# Side-chain changes in a minibinder against a Desulfovibrionaceae nucleotidyl transferase domain

An exposed leucine marked the binding site, on a helical surface beside a cluster of acidic side chains. The target was a polymerase nucleotidyl transferase domain-containing protein from Desulfovibrionaceae, possibly a single domain of it.

Target sequence: MTATTQTKHPPAGLEALATQIRPVLERYGVVSASVFGSLARGEERPESDVDLLVEFDANATLLTLAGLEAELCRELGREVDVVTPRGLKKMIRPQVMAEQVRIYG

Starting 91-residue minibinder: QSLFDQLLEEIEKLPDKEEREMLIRFFERKFARAERRFERFKARLAKAGYPIDEEDAARLMARKMRYTYDDIMEQVEAEERRRRRRRRRRR

In silico complex, binder last:
């Protein structure tokens, strides 16, 4: 088995999440999405936020981001924090890139 | 004047009511999330034997909110630049 820094498919718990939100991601022009934070590290608690790193197509605006986040919160019944690569602070970027788990795209 | 109130002043300049309401809710969530994360951090430290006194907690909370505000304002300013470019092209 070859060791890599990225899995090719999400762990079983994240597969259900990915399936549930896929229609929403498609409607908002999402090119790719990854989970990071406590959920990606397997440290999730029932009250934990869902932290998503999302890449949009070229037409996205701040309103696209705001709308997606609101819709995902409704869909999951949980707090969702949507962040783009450009909005990711330099200090935490290496950790996010290392721990992220791709769930869409 | 609170940081969230300053942000609301900028949002109120937008003409579309639905856009304003969406952004207000979006940023309310960001600030509420930052506050919850700080409270969980405090609780973890207290459980580990290192409670933060009130003055230090207030100072650290204020710093957390400033970072949150700065992130949000970067996004708002980028959106403003995008809107100005679109208006010029249409003329």
């Amino acid at each position: 088995m070859t060791a890599t820094t990225q899995t090719k498919h999400p762990p079983a718990g994240l597969e259900a999440l990915a399936t549930q939100i896929r229609p929403v991601l498609e409607r908002y022009g999402v090119v790719s999405a990854s989970v990071f934070g406590s959920l990606a590290r397997g440290e999730e608690r029932p009250e934990s936020d869902v932290d998503l790193l999302v890449e949009f197509d070229a037409n996205a605006t701040l309103l696209t981001l705001a709308g997606l986040e609101a819709e995902l919160c409704r869909e999951l019944g949980r707090e969702v924090d949507v962040v783009t690569p450009r909005g990711l602070k330099k200090m935490i970027r290496p950790q996010v890139m290392a721990e992220q788990v791709r769930i869409y795209g | 004047q609170s940081l969230f109130d300053q942000l609301l002043e900028e949002i109120e300049k937008l003409p579309d009511k639905e856009e304003r309401e969406m952004l207000i809710r979006f940023f309310e969530r960001k600030f509420a999330r930052a506050e919850r994360r700080f409270e969980r951090f405090k609780a973890r430290l207290a459980k580990a034997g290192y409670p933060i006194d009130e003055e230090d907690a207030a100072r650290l909370m204020a710093r957390k909110m400033r970072y949150t505000y700065d992130d949000i304002m970067e996004q708002v300013e980028a959106e403003e630049r995008r809107r100005r470019r679109r208006r010029r092209r249409r003329r």

That leucine, target L62, met binder helices 2 and 3, and helix 2 also faced the target's acidic D49, D51, E69, E79 and D81. Every structure and binding outcome described here was computed rather than measured. Each candidate was made from, and compared with, the best binder so far, called the parent.

## 1. R33->I

Binder R33, in helix 2, formed salt bridges with target D49, E69, E79 and D81 and hydrogen-bonded to the V80 backbone. In our computational screen, R33->I was predicted to weaken binding. Isoleucine still touched D49 and D81, but the missing charge pairing probably explained the loss.

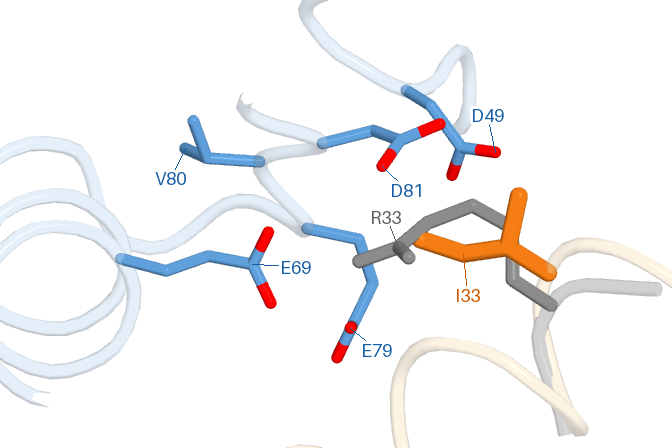
R33->I (old side chain gray, new orange) beside target D49, E69, E79, V80 and D81 (blue). In every panel, a dashed line is a polar contact in that particular model; only those that persist from model to model count as bonds in the text.

## 2. F26->K

The binder was altered by F26->K in helix 2, where the ring had rested on target L65, A66 and E69. Its predicted grip was greatly loosened. No reliable bound arrangement emerged, plausibly because a charge suited this largely nonpolar patch poorly.

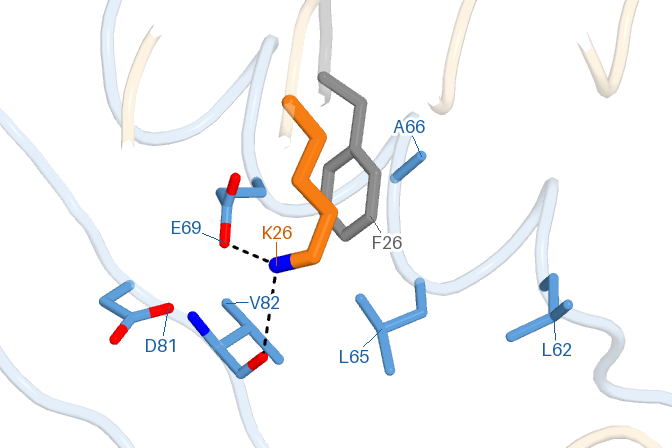
F26->K near target L62, L65, A66 and E69.

## 3. E19->Q, R36->F, R83->Q

In helix 2, binder E19 lay against target L63, and R36 paired with target D49 and E79; R83 in helix 3 grazed L63. The prediction flagged E19->Q, R36->F and R83->Q for a possible affinity loss. The binder shifted: Q19 kept L63, F36 lacked a stable partner and Q83 met target A58. Binder R33 also lost its bonds to target E79 and V80. Reduced charge pairing may have contributed, though no change was isolated.

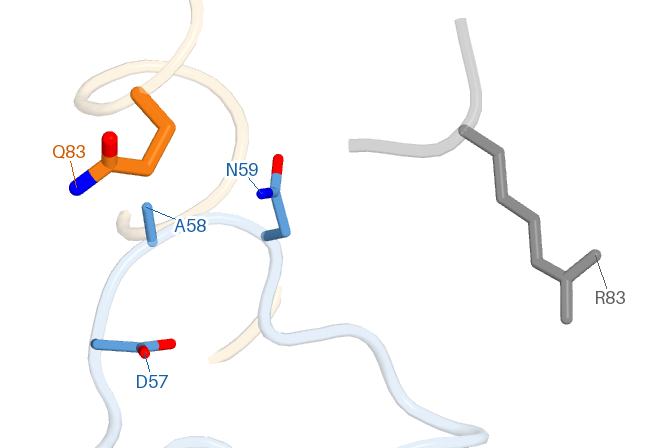
R83->Q near target D57, A58 and N59, with the old binder laid onto the new pose.

## 4. R29->F, R37->F, R86->H

In helix 2, binder R29 skimmed target E69, A70, C73 and E79, while R37 paired with target D49, D51 and D81. Binder R86, in helix 3, had no lasting contact. Together, R29->F, R37->F and R86->H were predicted to weaken binding greatly. The complex could not be modelled reliably; removing positive charge opposite the acids was a plausible cause.

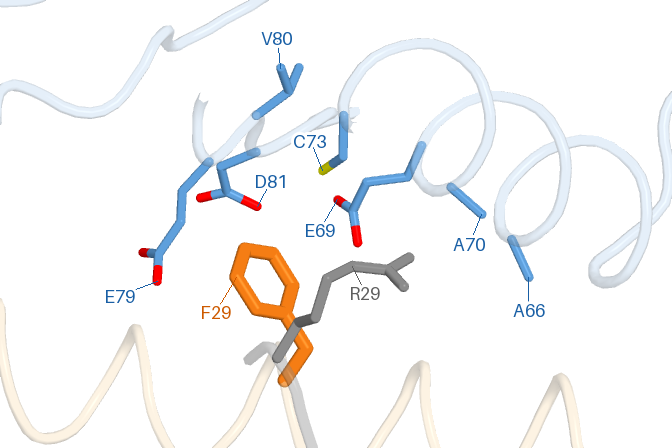
R29->F near target E69, A70, C73 and E79.

## 5. L23->M

The change L23->M altered a helix 2 residue lying against target L62 and L63. The modelled grip was loosened. Methionine kept both contacts, but amid rearranged packing, binder R37 lost its bridge to target D81 and binder R82 approached the like-charged target R86. The cost may have been indirect.

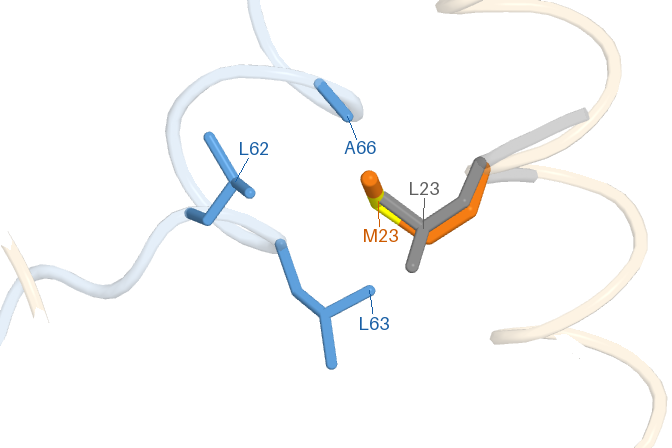
L23->M beside target L62, L63 and A66.

## 6. E79->L

Binder E79, in helix 3, touched target L62 and hydrogen-bonded to its backbone. The prediction flagged E79->L for a possible affinity gain, and this candidate became the parent. Leucine settled against target F56, A60 and T61, while binder F26 reached L62 and binder Q75 hydrogen-bonded to target T84. A nonpolar side chain probably seated the helix better here.

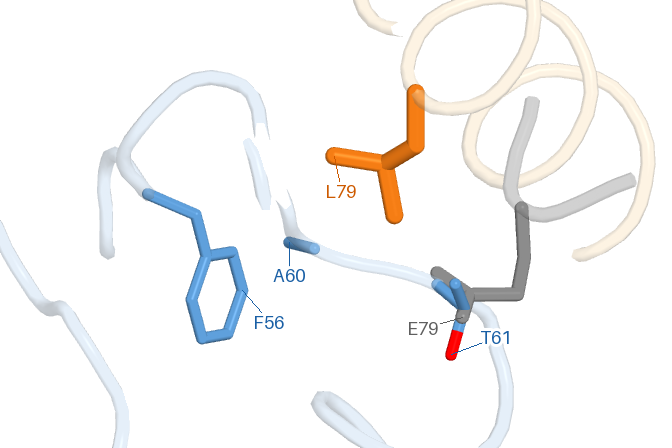
E79->L beside target F56, A60 and T61, with the old binder laid onto the new pose.

## 7. Y67->I, R82->H, R86->L

In binder helix 3, Y67 touched target K89, R82 hydrogen-bonded to the target F56 backbone, and R86 engaged target A58 and N59. In our screen, Y67->I, R82->H and R86->L were predicted to weaken binding. I67 only brushed K89, and H82 and L86 both rested on A58. Lost hydrogen bonds may have mattered, but the effects were not separable.

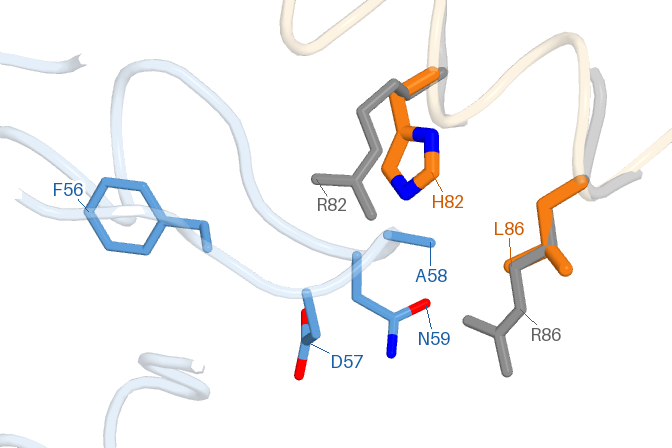
R82->H and R86->L near target F56, D57, A58 and N59.

## 8. R37->L, V76->Q, L79->H

The binder was altered by R37->L, V76->Q and L79->H. R37 had paired with target D49 and D51; in helix 3, V76 had touched target L62, and L79 target F56, A60 and T61. The predicted grip was greatly loosened. L37 found no partner, Q76 stayed on L62, and H79 kept only A60, adding a backbone hydrogen bond. Lost salt bridges and poorer nonpolar packing could both have contributed.

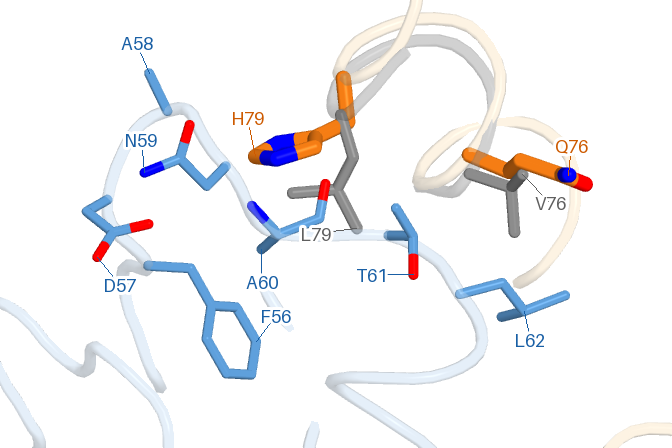
L79->H and V76->Q near target F56, A60, T61 and L62.

## 9. D71->Y

Binder D71, in helix 3, formed a salt bridge with target K89. The prediction flagged D71->Y for a possible large affinity loss. Tyrosine lay on target V83 instead, and binder Q75 lost a hydrogen bond to target T84. The ring apparently could not compensate for the charge pair.

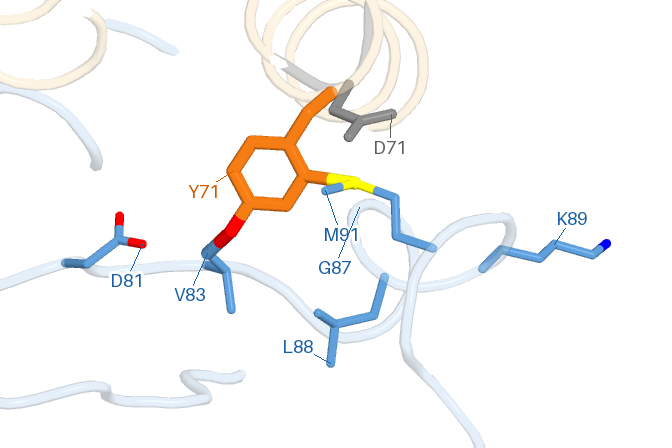
D71->Y near target V83, G87 and K89.

## 10. M65->E

Binder M65, in helix 3, had no persistent target contact. M65->E was predicted to weaken binding. Glutamate grazed target K89 and I92, binder R40 neared the like-charged target R45, and binder R86 left target A58. These contacts gave no clear explanation.

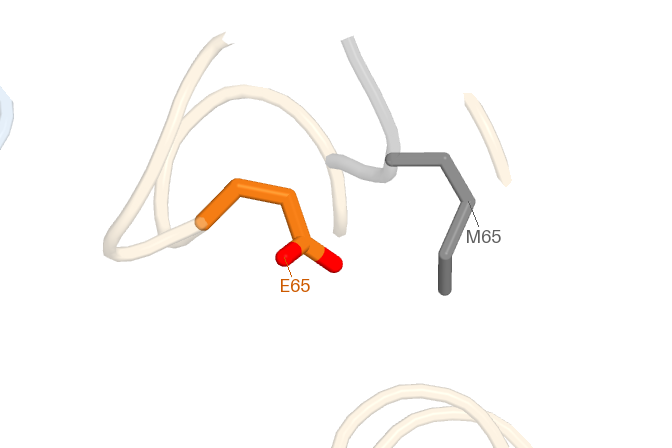
M65->E, with the old binder laid onto the new pose and no target residue close enough to draw.

## 11. M22->L, R66->A, Q75->T

The binder was altered by M22->L in helix 2 and by R66->A and Q75->T in helix 3. M22 had covered target A66 and G67, R66 had lacked a stable partner, and Q75 had hydrogen-bonded to target T84 and touched G87. The predicted grip was tightened, making this candidate the parent.

L22 kept the same contacts and binder A66 stayed unengaged. T75 hydrogen-bonded to T84 and the G87 backbone, while binder D71 and E74 gained contact with target G87 and R86, respectively. A closer fit to that stretch seemed likely, although no single change could be credited.

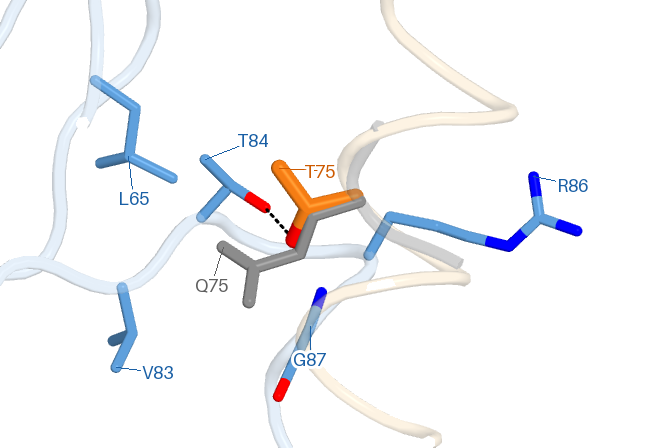
Q75->T near target T84, R86 and G87.

## 12. D71->Y

In the new parent, D71 paired with target K89 and also touched G87. The prediction flagged D71->Y for a possible affinity loss. Tyrosine kept only G87, and binder T75 lost its bond to that backbone. The missing salt bridge was again a likely cause.

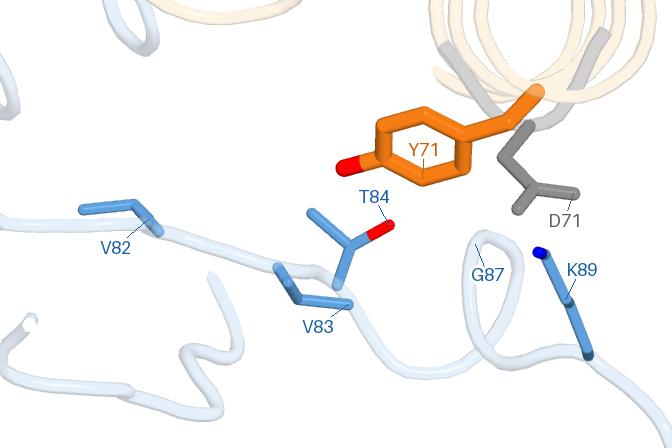
D71->Y near target T84, G87 and K89.

## 13. R33->I, M65->E, Y67->F

Binder R33 engaged target D49, E79, V80 and D81, M65 had no lasting contact, and Y67 touched target K89. In our screen, R33->I, M65->E and Y67->F were predicted to weaken binding greatly. I33 retained only D81, E65 was unengaged and F67 stayed on K89. The first two changes had each been unfavorable alone, so their costs may have combined.

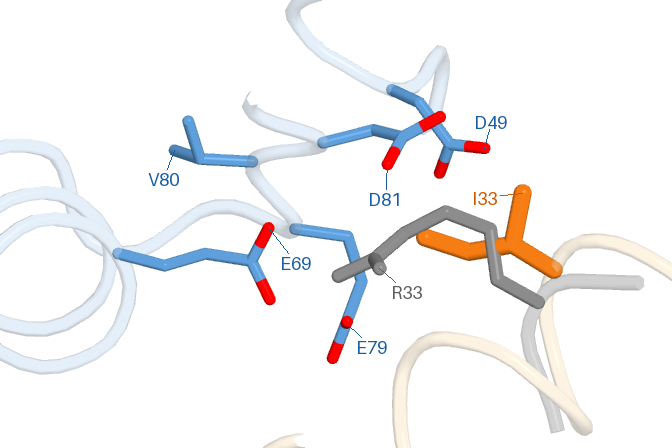
R33->I beside target D49, E79, V80 and D81.

## 14. Y67->F

The binder was altered by Y67->F alone, at the ring resting on target K89. Its predicted grip stayed about as it was, and the parent was retained. Phenylalanine only skimmed K89, suggesting that the hydroxyl added little.

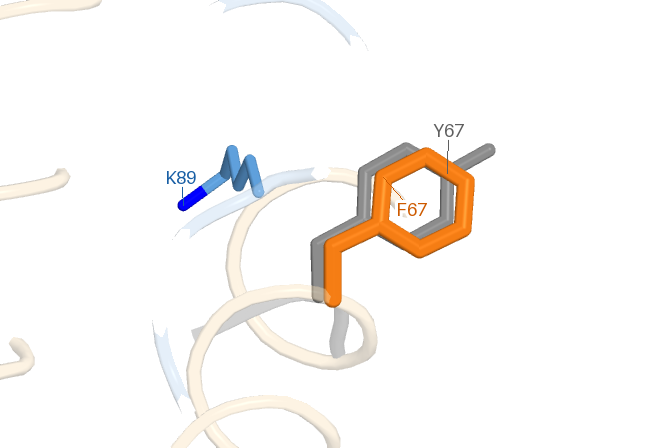
Y67->F beside target K89.

## 15. K47->A, R63->K, M65->E

Binder K47 (helix 2), R63 and M65 (helix 3) all lacked stable target contacts. The prediction flagged K47->A, R63->K and M65->E for a possible large affinity loss. A47 and K63 remained unengaged, E65 brushed target K89, and binder D71 lost its bridge to that lysine. This loss may have contributed, but the contacts did not fully explain the result.

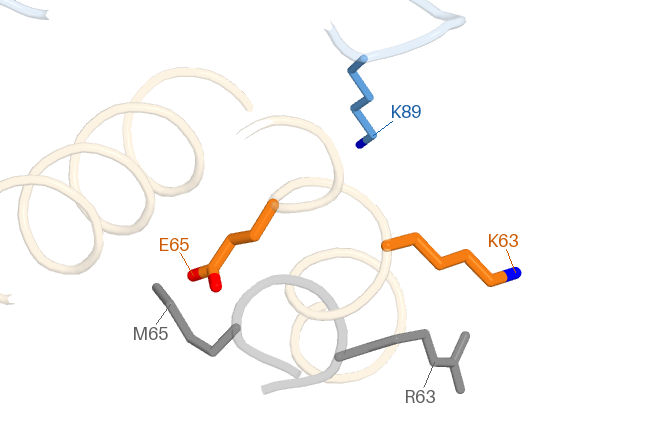
R63->K and M65->E with target K89, the old binder laid onto the new pose.

## 16. T75->S

Binder T75 hydrogen-bonded to target T84 and the G87 backbone. T75->S was predicted to leave binding essentially unchanged, and the parent was kept. Serine preserved both bonds, suggesting that the methyl group was dispensable.

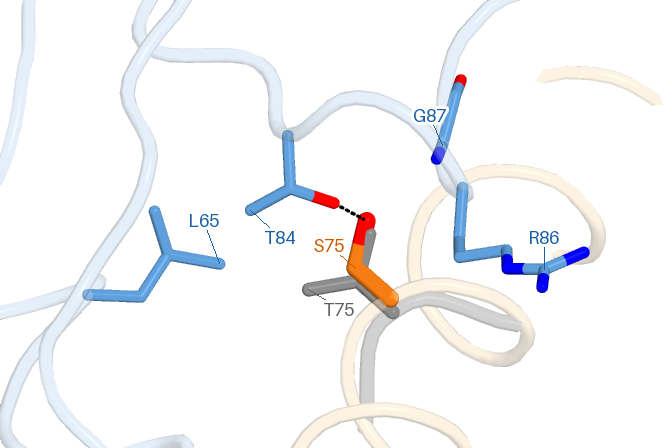
T75->S near target T84, R86 and G87.

## 17. L23->M

The current parent was altered by L23->M, where leucine touched target L62 and L63. Its modelled grip stayed about the same, and the change was not adopted. Methionine kept both contacts without the charge disturbances of candidate 5, so its effect apparently depended on the surrounding design.

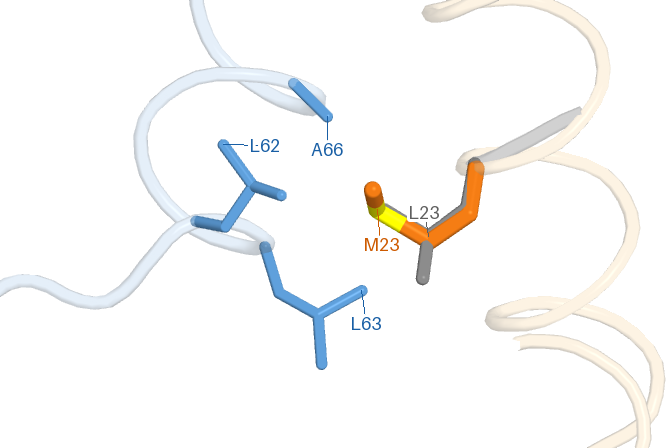
L23->M beside target L62, L63 and A66.

## The resulting design and the target's preferences

Candidate 11 was the best overall. It carried M22->L, R66->A, Q75->T and E79->L and was predicted to bind far better than the starting design, with a confidently modelled interface.

Final sequence: QSLFDQLLEEIEKLPDKEERELLIRFFERKFARAERRFERFKARLAKAGYPIDEEDAARLMARKMAYTYDDIMETVEALERRRRRRRRRRR

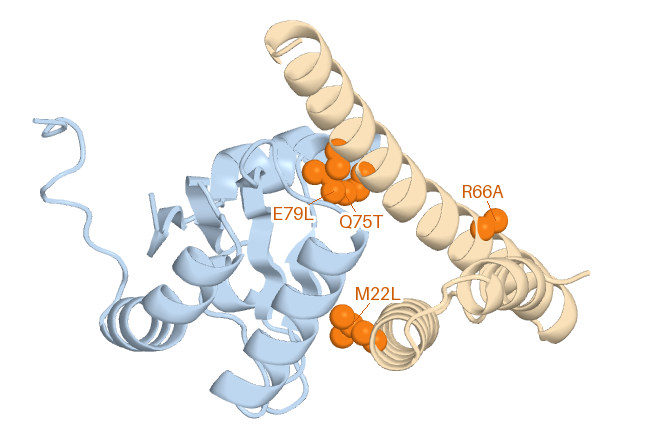
The final complex, with the target pale blue, the binder pale orange and side chains differing from the start as orange spheres.

On binder helix 2, the predictions favored nonpolar residues at 22, 23 and 26 over the target surface from L62 to G67, followed by basic K30, R33, R36 and R37 facing the acids. Single changes supported F26 and R33 most directly. On helix 3, they favored aspartate at 71 opposite target K89, a small hydroxyl side chain at 75 for target T84 and G87, and leucine at 79 against target A60 and T61. Either tyrosine or phenylalanine served at 67.

The predictions disfavored replacing the acid-facing arginines with nonpolar residues, placing lysine at 26 or glutamate at 79, and trading D71 for tyrosine. Every candidate with glutamate at 65 also fared worse, although that position scarcely met the target.